Q: The target is sporulation protein YabP from Alicyclobacillaceae: MSDASVHHVQLENRQRAEITGVTSVESFDITEFTLTTSAGVLQVHGADLHMKHLDLESGHVIIEGLVTGMQYLPESKKKRGLTTRLKW

The starting antibody Fv is: VH: EVQLQQSGAELVKPGASVKLSCKASGYNFEFYIMHWVKQRPGRGLEWIGRIRTWDGKTKYNEKFKSKATLTVDKPSSTAYMQLSSLTSEDSAVYYCARFSLNRDQAMDYWGQGTTLTVSS VL: QAVVTQESALTTSPGETVTLTCRSSTGAITEDDDVNWVQEKPDHLFTGLIGGTFNRVPGVPARFSGSLIGNKAALTITGAQTEDEAIYFCALPFDGVVVFGGGTKLTVL

Here is the predicted structure of the unmutated complex.
């Protein structure tokens, strides 16, 4: 089979983001999630965000809250920037 | 109810290693970071390091990099800290503390502590 | 090489307002520093009070509040109770490395 880490994003009513192909969770808080995916580093921005589901073996993450944006980071902002975002 | 149950007191000889455990219950273990802290009388609290429970990635206080090794076992919701090459300076109470990223940005729940005595 | 400094001891009375402070050797503490306040009671009973500088942990009495005062972080107990007699630690992250203050012994008489 092809790589099982196919990356999908399903956003329901800007309140629930279901994301597949997730290989790592780099950081998260109530305003921002930073995920490493098979298709690049994804940032999810919002308000009152929280982890609803996390299964890195299947690469499946569900985020709930109010989603205000999603963006893929440029390659130049790879792991180095991700490592410094986790304050604790 | 959130609980962090730490392993019992240890009496060990210099040069040995010990593996301390912290069993979490009452919450989704993989949603929180686990921190480890050392307390000695008159020395206050020293941060040893933390482990991201969801992927096992660690960050250490430079002072403890060659001393401590943090791991997790997700199926048992248990965090571990191995301390190597023990000396009398390692005699202390060691705590695990959960860190909440979502709301409080807080070390909200702590284990009861494990007393380690290193004695010849 | 960061050092976090707290008062060694403070004494207050039941019903009084007391403020504990937390200072960083590297400069002013800002709202992005995610200050933590932790209470230690006998025997080795640690509980988190405040995280993110301002955010009260659920279940912590409303008399506890976190703030910034000048260049310092502060923990204020409004209407201190006898059960608040404890040691209070602040903690700060420095590039992902956490440093605790020396702790303040609060006596309530």
């Amino acid at each position: 089979m092809s790589d099982a880490s196919v990356h999908h994003v399903q956003l329901e009513n800007r309140q629930r983001a279901e994301i597949t192909g997730v290989t790592s969770v780099e950081s998260f808080d109530i305003t921002e999630f930073t995920l490493t995916t098979s298709a690049g580093v994804l940032q999810v921005h919002g308000a009152d965000l929280h982890m609803k589901h996390l299964d890195l073996e299947s690469g499946h993450v569900i985020i709930e809250g109010l989603v205000t944006g999603m963006q893929y980071l440029p390659e130049s902002k790879k792991k180095r920037g991700l490592t410094t975002r986790l304050k604790w | 109810e959130v609980q962090l149950q730490q392993s019992g007191a240890e009496l060990v000889k210099p040069g040995a290693s010990v593996k301390l455990s912290c069993k979490a219950s009452g919450y989704n273990f993989e949603f929180y970071i686990m921190h480890w802290v050392k307390q000695r009388p008159g020395r206050g609290l020293e941060w040893i390091g933390r482990i991201r429970t969801w992927d096992g990635k660690t960050k250490y206080n430079e002072k403890f990099k060659s001393k401590a090794t943090l791991t997790v076992d997700k199926p048992s919701s248990t965090a571990y800290m191995q301390l190597s090459s023990l000396t009398s300076e390692d005699s202390a109470v060691y705590y695990c503390a959960r860190f909440s990223l979502n709301r409080d940005q807080a070390m909200d729940y702590w284990g009861q502590g494990t007393t380690l005595t290193v004695s010849s | 090489q960061a050092v976090v400094t707290q008062e060694s001891a403070l004494t207050t009375s039941p019903g009084e307002t007391v403020t504990l402070t937390c200072r960083s050797s590297t400069g002013a503490i800002t709202e992005d520093d995610d200050v933590n306040w932790v209470q230690e009671k006998p025997d080795h009973l640690f509980t988190g009070l405040i995280g993110g500088t301002f955010n009260r942990v659920p279940g912590v009495p409303a008399r506890f509040s976190g703030s910034l005062i000048g260049n310092k972080a502060a923990l204020t107990i409004t209407g201190a109770q006898t059960e608040d007699e404890a040691i209070y630690f602040c903690a700060l992250p420095f590039d992902g490395v956490v440093v605790f203050g020396g702790g303040t012994k609060l006596t309530v008489l």

A: Every structure and binding change here is a computational prediction, not a measurement.

Q: Numbering each chain sequentially, the first step pairs heavy-chain E30D and K57R. Stronger binder, weaker binder or no change?

A: Essentially no predicted change. Position 30 still only grazes target L54, and arginine preserves lysine's salt bridge to target E26. The starting design remains the incumbent, the best so far.

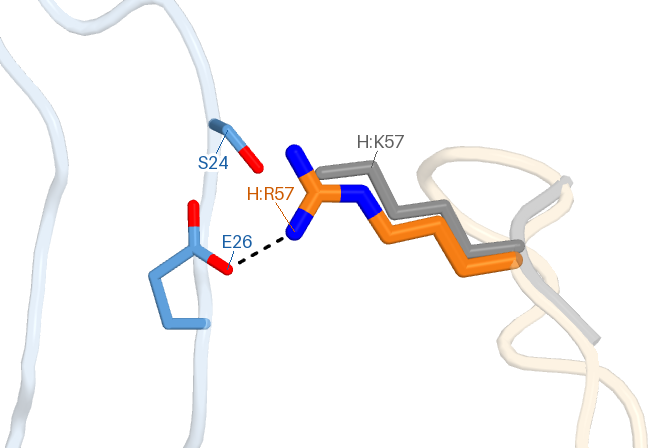
Heavy-chain K57R, old side chain gray and new orange, with target S24 and E26 in blue. Only one of the repeated predictions is pictured each time, with dashes for its possible hydrogen bonds; the text follows the consensus of the predictions, so the two can differ.

Q: Is heavy-chain N102V with light-chain V98N an improvement or a regression?

A: A predicted regression. Heavy-chain N102 rests against target F28 and H50, and light-chain V98 against target W88. The variant cannot be placed reliably, and either polarity swap could be responsible.

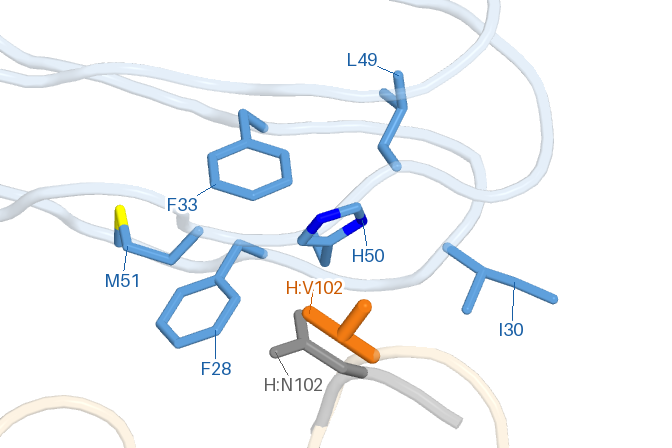
Heavy-chain N102V with target F28, H50 and neighbours.

Q: Does heavy-chain E30D alone reduce affinity?

A: No, predicted affinity stays about level. Either acidic side chain merely brushes target L54, so shortening it probably matters little.

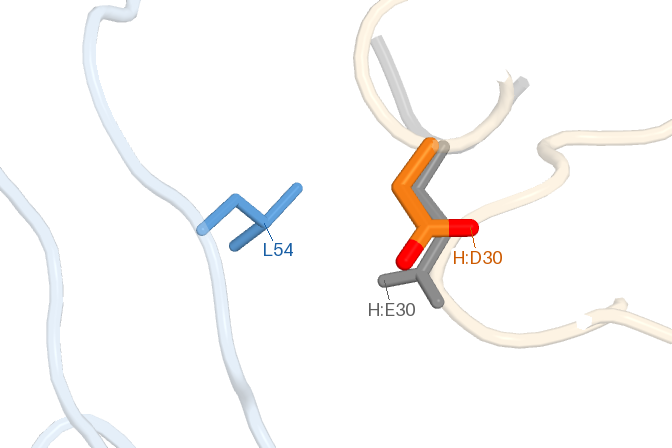
Heavy-chain E30D with target L54.

Q: Would heavy-chain R103S with light-chain P93R hurt the binder's grip?

A: Yes, it is expected to weaken binding. Heavy-chain R103 forms a salt bridge with target D48, while light-chain P93 lies against target K87 and W88. The new contacts are uncertain. Arginine might repel that lysine, but this step cannot separate the substitutions.

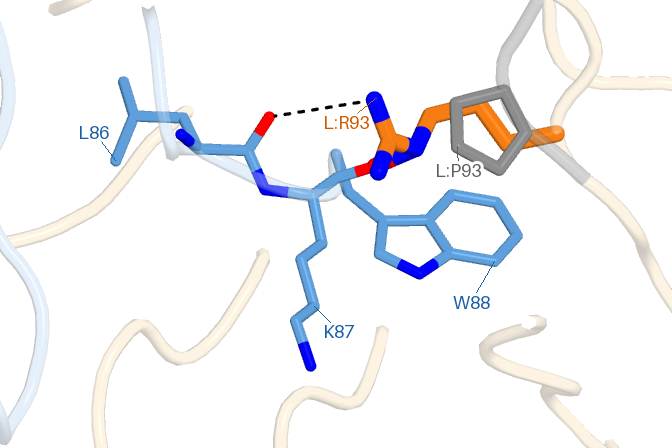
Light-chain P93R with target L86, K87 and W88.

Q: Would heavy-chain R103H be worth keeping?

A: Not especially; predicted binding barely changes. Histidine gives up the bridge to target D48 and finds no lasting partner, suggesting the bridge is dispensable.

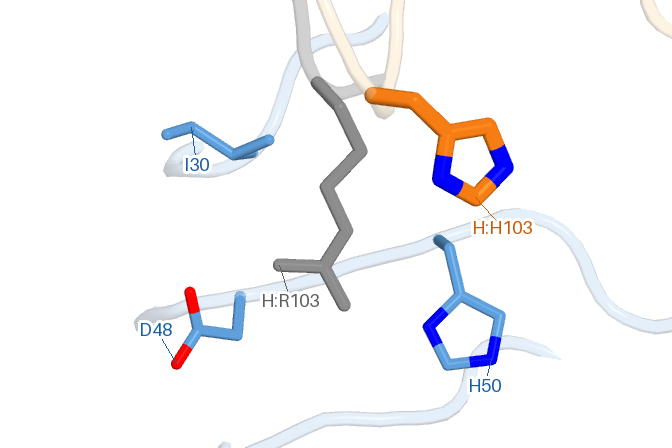
Heavy-chain R103H with target I30, D48 and H50.

Q: How does heavy-chain F99A sort: stronger, weaker or unchanged?

A: Weaker, by prediction. This CDR-H3 phenylalanine sits against target W88. The variant has no dependable placement, but alanine presumably leaves the tryptophan's broad ring less covered.

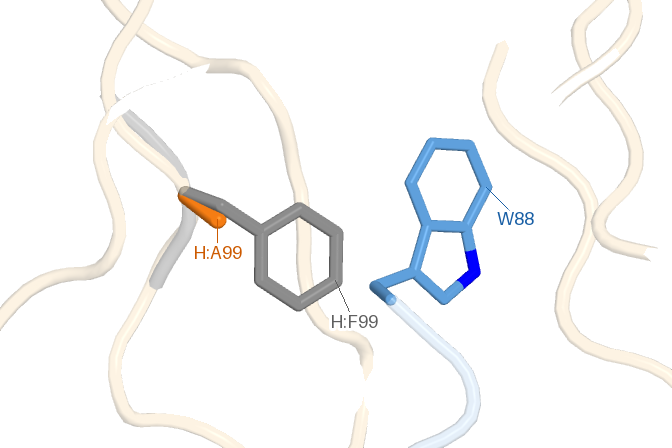
Heavy-chain F99A, laid onto the earlier pose, with target W88.

Q: Is heavy-chain F99Y an improvement or a regression?

A: Neither; it is predicted to perform on par, so the starting design stays. Tyrosine retains the contact with target W88, suggesting that the aromatic ring is what counts.

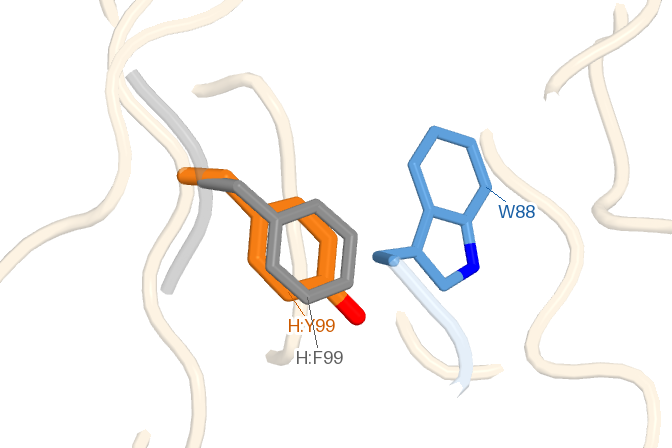
Heavy-chain F99Y with target W88.

Q: Do heavy-chain D55S and R103G together reduce affinity?

A: Yes, computed affinity falls. The original residues hydrogen-bond to target S24 and pair with target D48, respectively, while the variant's contacts are unresolved. Serine may lack the reach, or glycine may loosen CDR-H3.

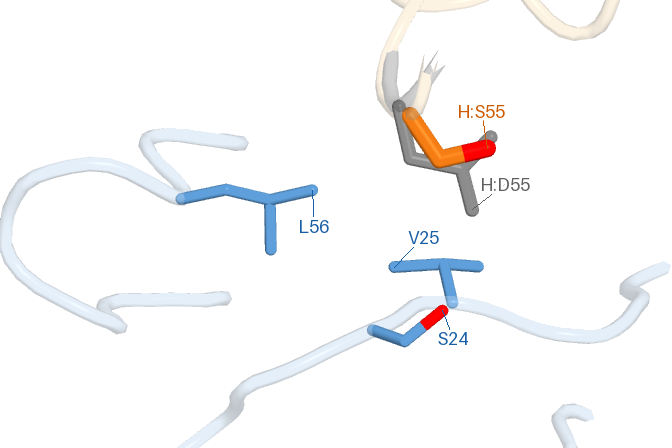
Heavy-chain D55S, laid onto the earlier pose, with target S24, V25 and L56.

Q: Would heavy-chain F31Y with light-chain D34T hurt the grip?

A: No, predicted binding improves greatly, and this becomes the incumbent. The pose shifts. In CDR-H1, phenylalanine lies along target M51 through L54, whereas tyrosine meets target F28, D29 and I30 and hydrogen-bonds to the L49 backbone, plausibly through its added hydroxyl.

In CDR-L1, threonine surrenders aspartate's salt bridge to target K87 but touches target R85, keeps the backbone hydrogen bond to target W88 and adds another bond to it.

Elsewhere, heavy-chain R50 gains a bond to the target W88 backbone, heavy-chain W54 trades target L54 for E26 and S27, and heavy-chain I33 and R52 leave target L86. Neither substitution can take sole credit.

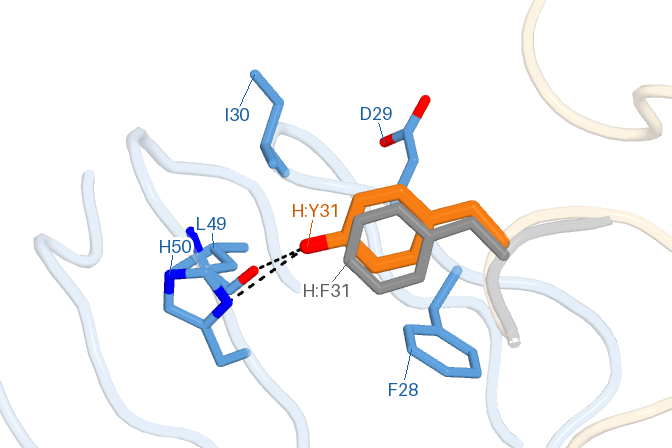
Heavy-chain F31Y, the old binder laid onto the new pose, with target F28, D29, I30 and L49.

Q: Is light-chain G96K worth adding?

A: Yes, modelled binding improves, and it joins the incumbent. Glycine skims target K87, and the new lysine holds no steady contact. However, neighbouring light-chain D95 gains a salt bridge to target K87, so the benefit may come indirectly from reshaping CDR-L3.

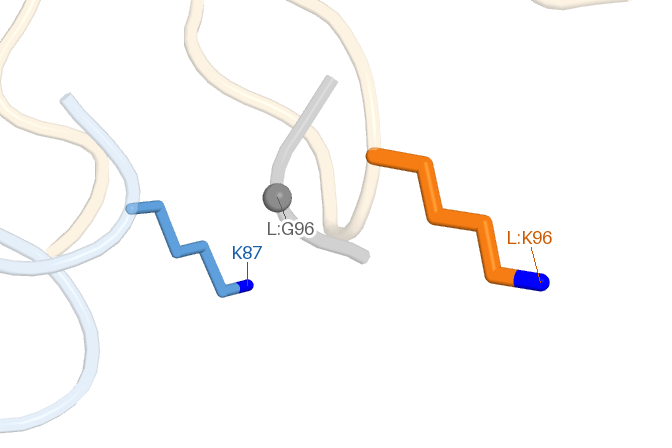
Light-chain G96K with target K87.

Q: Heavy-chain N102E with light-chain L92P: stronger, weaker or unchanged?

A: Much weaker, by prediction. In the incumbent, heavy-chain N102 nestles against target F28 and D29 and hydrogen-bonds to target S27, D29 and the E32 backbone. Light-chain L92 hardly reaches target W88. No reliable pose emerges; glutamate could disrupt that network, and proline could distort its own loop.

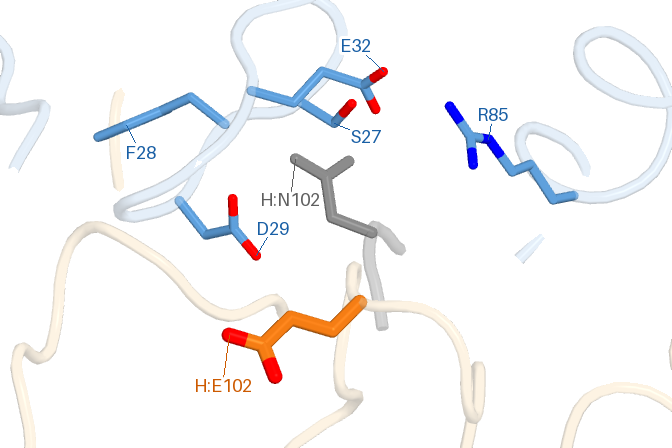
Heavy-chain N102E, laid onto the earlier pose, with target S27, F28, D29 and E32.

Q: Is heavy-chain N102D alone an improvement or a regression?

A: A large predicted regression, with no trustworthy placement. Aspartate matches asparagine's size but replaces a hydrogen-bond donor with negative charge, probably a poor fit beside acidic target D29 and E32. The same reasoning would apply to glutamate.

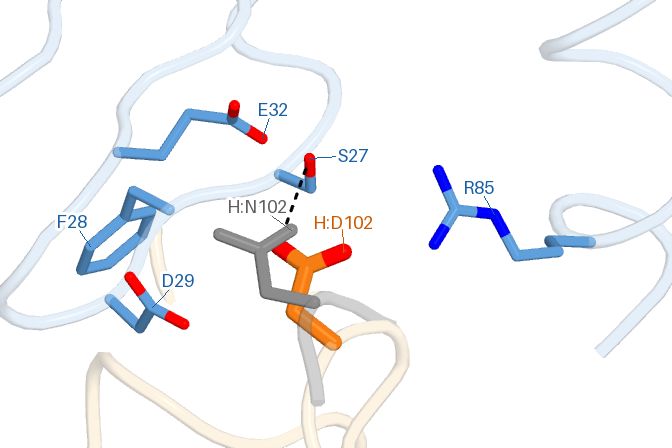
Heavy-chain N102D with target S27, F28, D29 and E32.

Q: Does heavy-chain D55R reduce affinity?

A: Yes, predicted affinity drops sharply. The aspartate now only grazes target V25, L54 and L56, and arginine's placement is uncertain, so the contacts do not explain the loss.

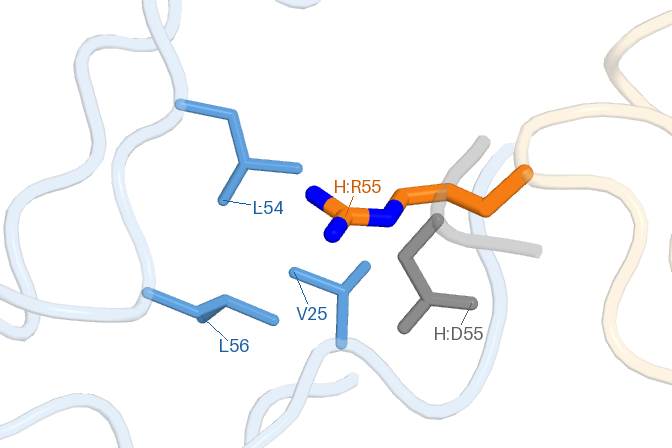
Heavy-chain D55R with target V25, L54 and L56.

Q: Would heavy-chain L101N hurt the grip?

A: Yes, binding is expected to weaken. Leucine contacts target S27 and L86, and its backbone bonds to target R85; asparagine keeps only the S27 contact. Heavy-chain Y31 also loses its bond to target L49 and light-chain T34 leaves target R85, although light-chain D32 picks up target R80. A polar amide likely suits target L86 less well than a hydrophobic side chain does.

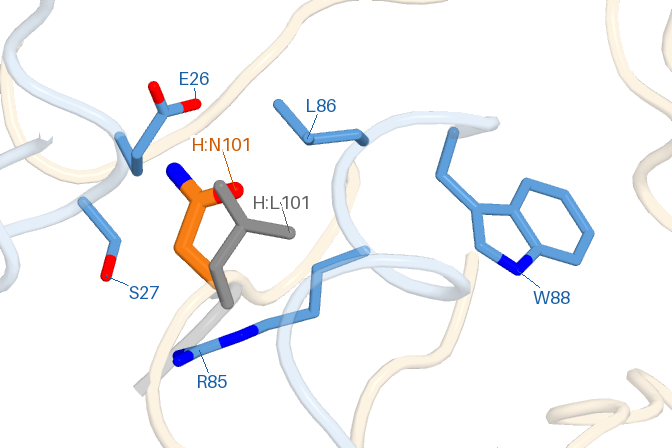
Heavy-chain L101N with target S27, R85 and L86.

Q: Would heavy-chain R52W be worth keeping?

A: No, predicted binding declines. Arginine forms a salt bridge with target E26 and hydrogen-bonds to target S24 and the V25 backbone; tryptophan simply leans on target L54. Heavy-chain W54 loses target V25, and heavy-chain R50 its bond to target W88. New contacts from heavy-chain K57 and N102 apparently do not compensate.

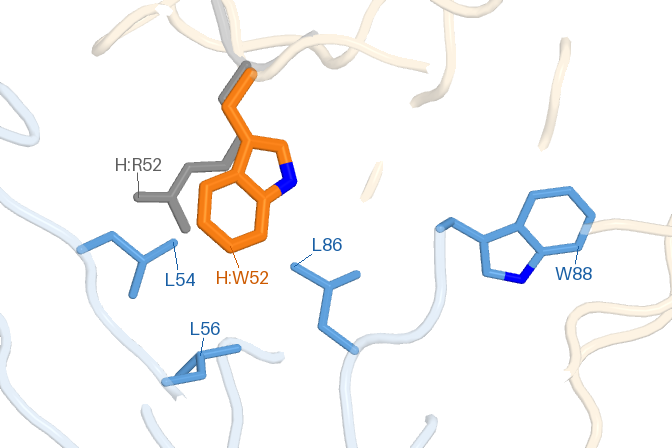
Heavy-chain R52W, the old binder laid onto the new pose, with target L54, L56, L86 and W88.

Q: Which design comes out best?

A: The one carrying heavy-chain F31Y with light-chain D34T and G96K. It is predicted to bind far better than the start, with moderate confidence in its interface: VH: EVQLQQSGAELVKPGASVKLSCKASGYNFEYYIMHWVKQRPGRGLEWIGRIRTWDGKTKYNEKFKSKATLTVDKPSSTAYMQLSSLTSEDSAVYYCARFSLNRDQAMDYWGQGTTLTVSS VL: QAVVTQESALTTSPGETVTLTCRSSTGAITEDDTVNWVQEKPDHLFTGLIGGTFNRVPGVPARFSGSLIGNKAALTITGAQTEDEAIYFCALPFDKVVVFGGGTKLTVL

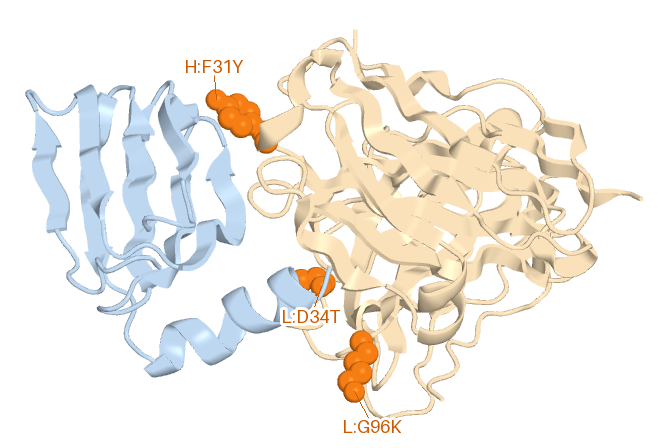
The final complex, target pale blue and binder pale orange, with substituted side chains as orange spheres.

Q: What does this target want from a binder?

A: The predictions favor enclosing target W88, with an aromatic ring at heavy-chain 99 alongside heavy-chain H35, R50 and M107 and light-chain N36, P93 and V98. Nearby, they favor hydrophobic leucine at heavy-chain 101 against target L86, and lysine at light-chain 96, which seems to help light-chain D95 reach target K87.

Along target S24 to E32, they favor positive arginine at heavy-chain 52 and neutral, hydrogen-bonding asparagine at heavy-chain 102, with heavy-chain W54 covering the strand. Tyrosine at heavy-chain 31 and threonine at light-chain 34 are supported as a pair.

They argue against an acid at heavy-chain 102 and, on the same chain, alanine at 99, asparagine at 101, tryptophan at 52 or arginine at 55, however slight that last position's contacts appear.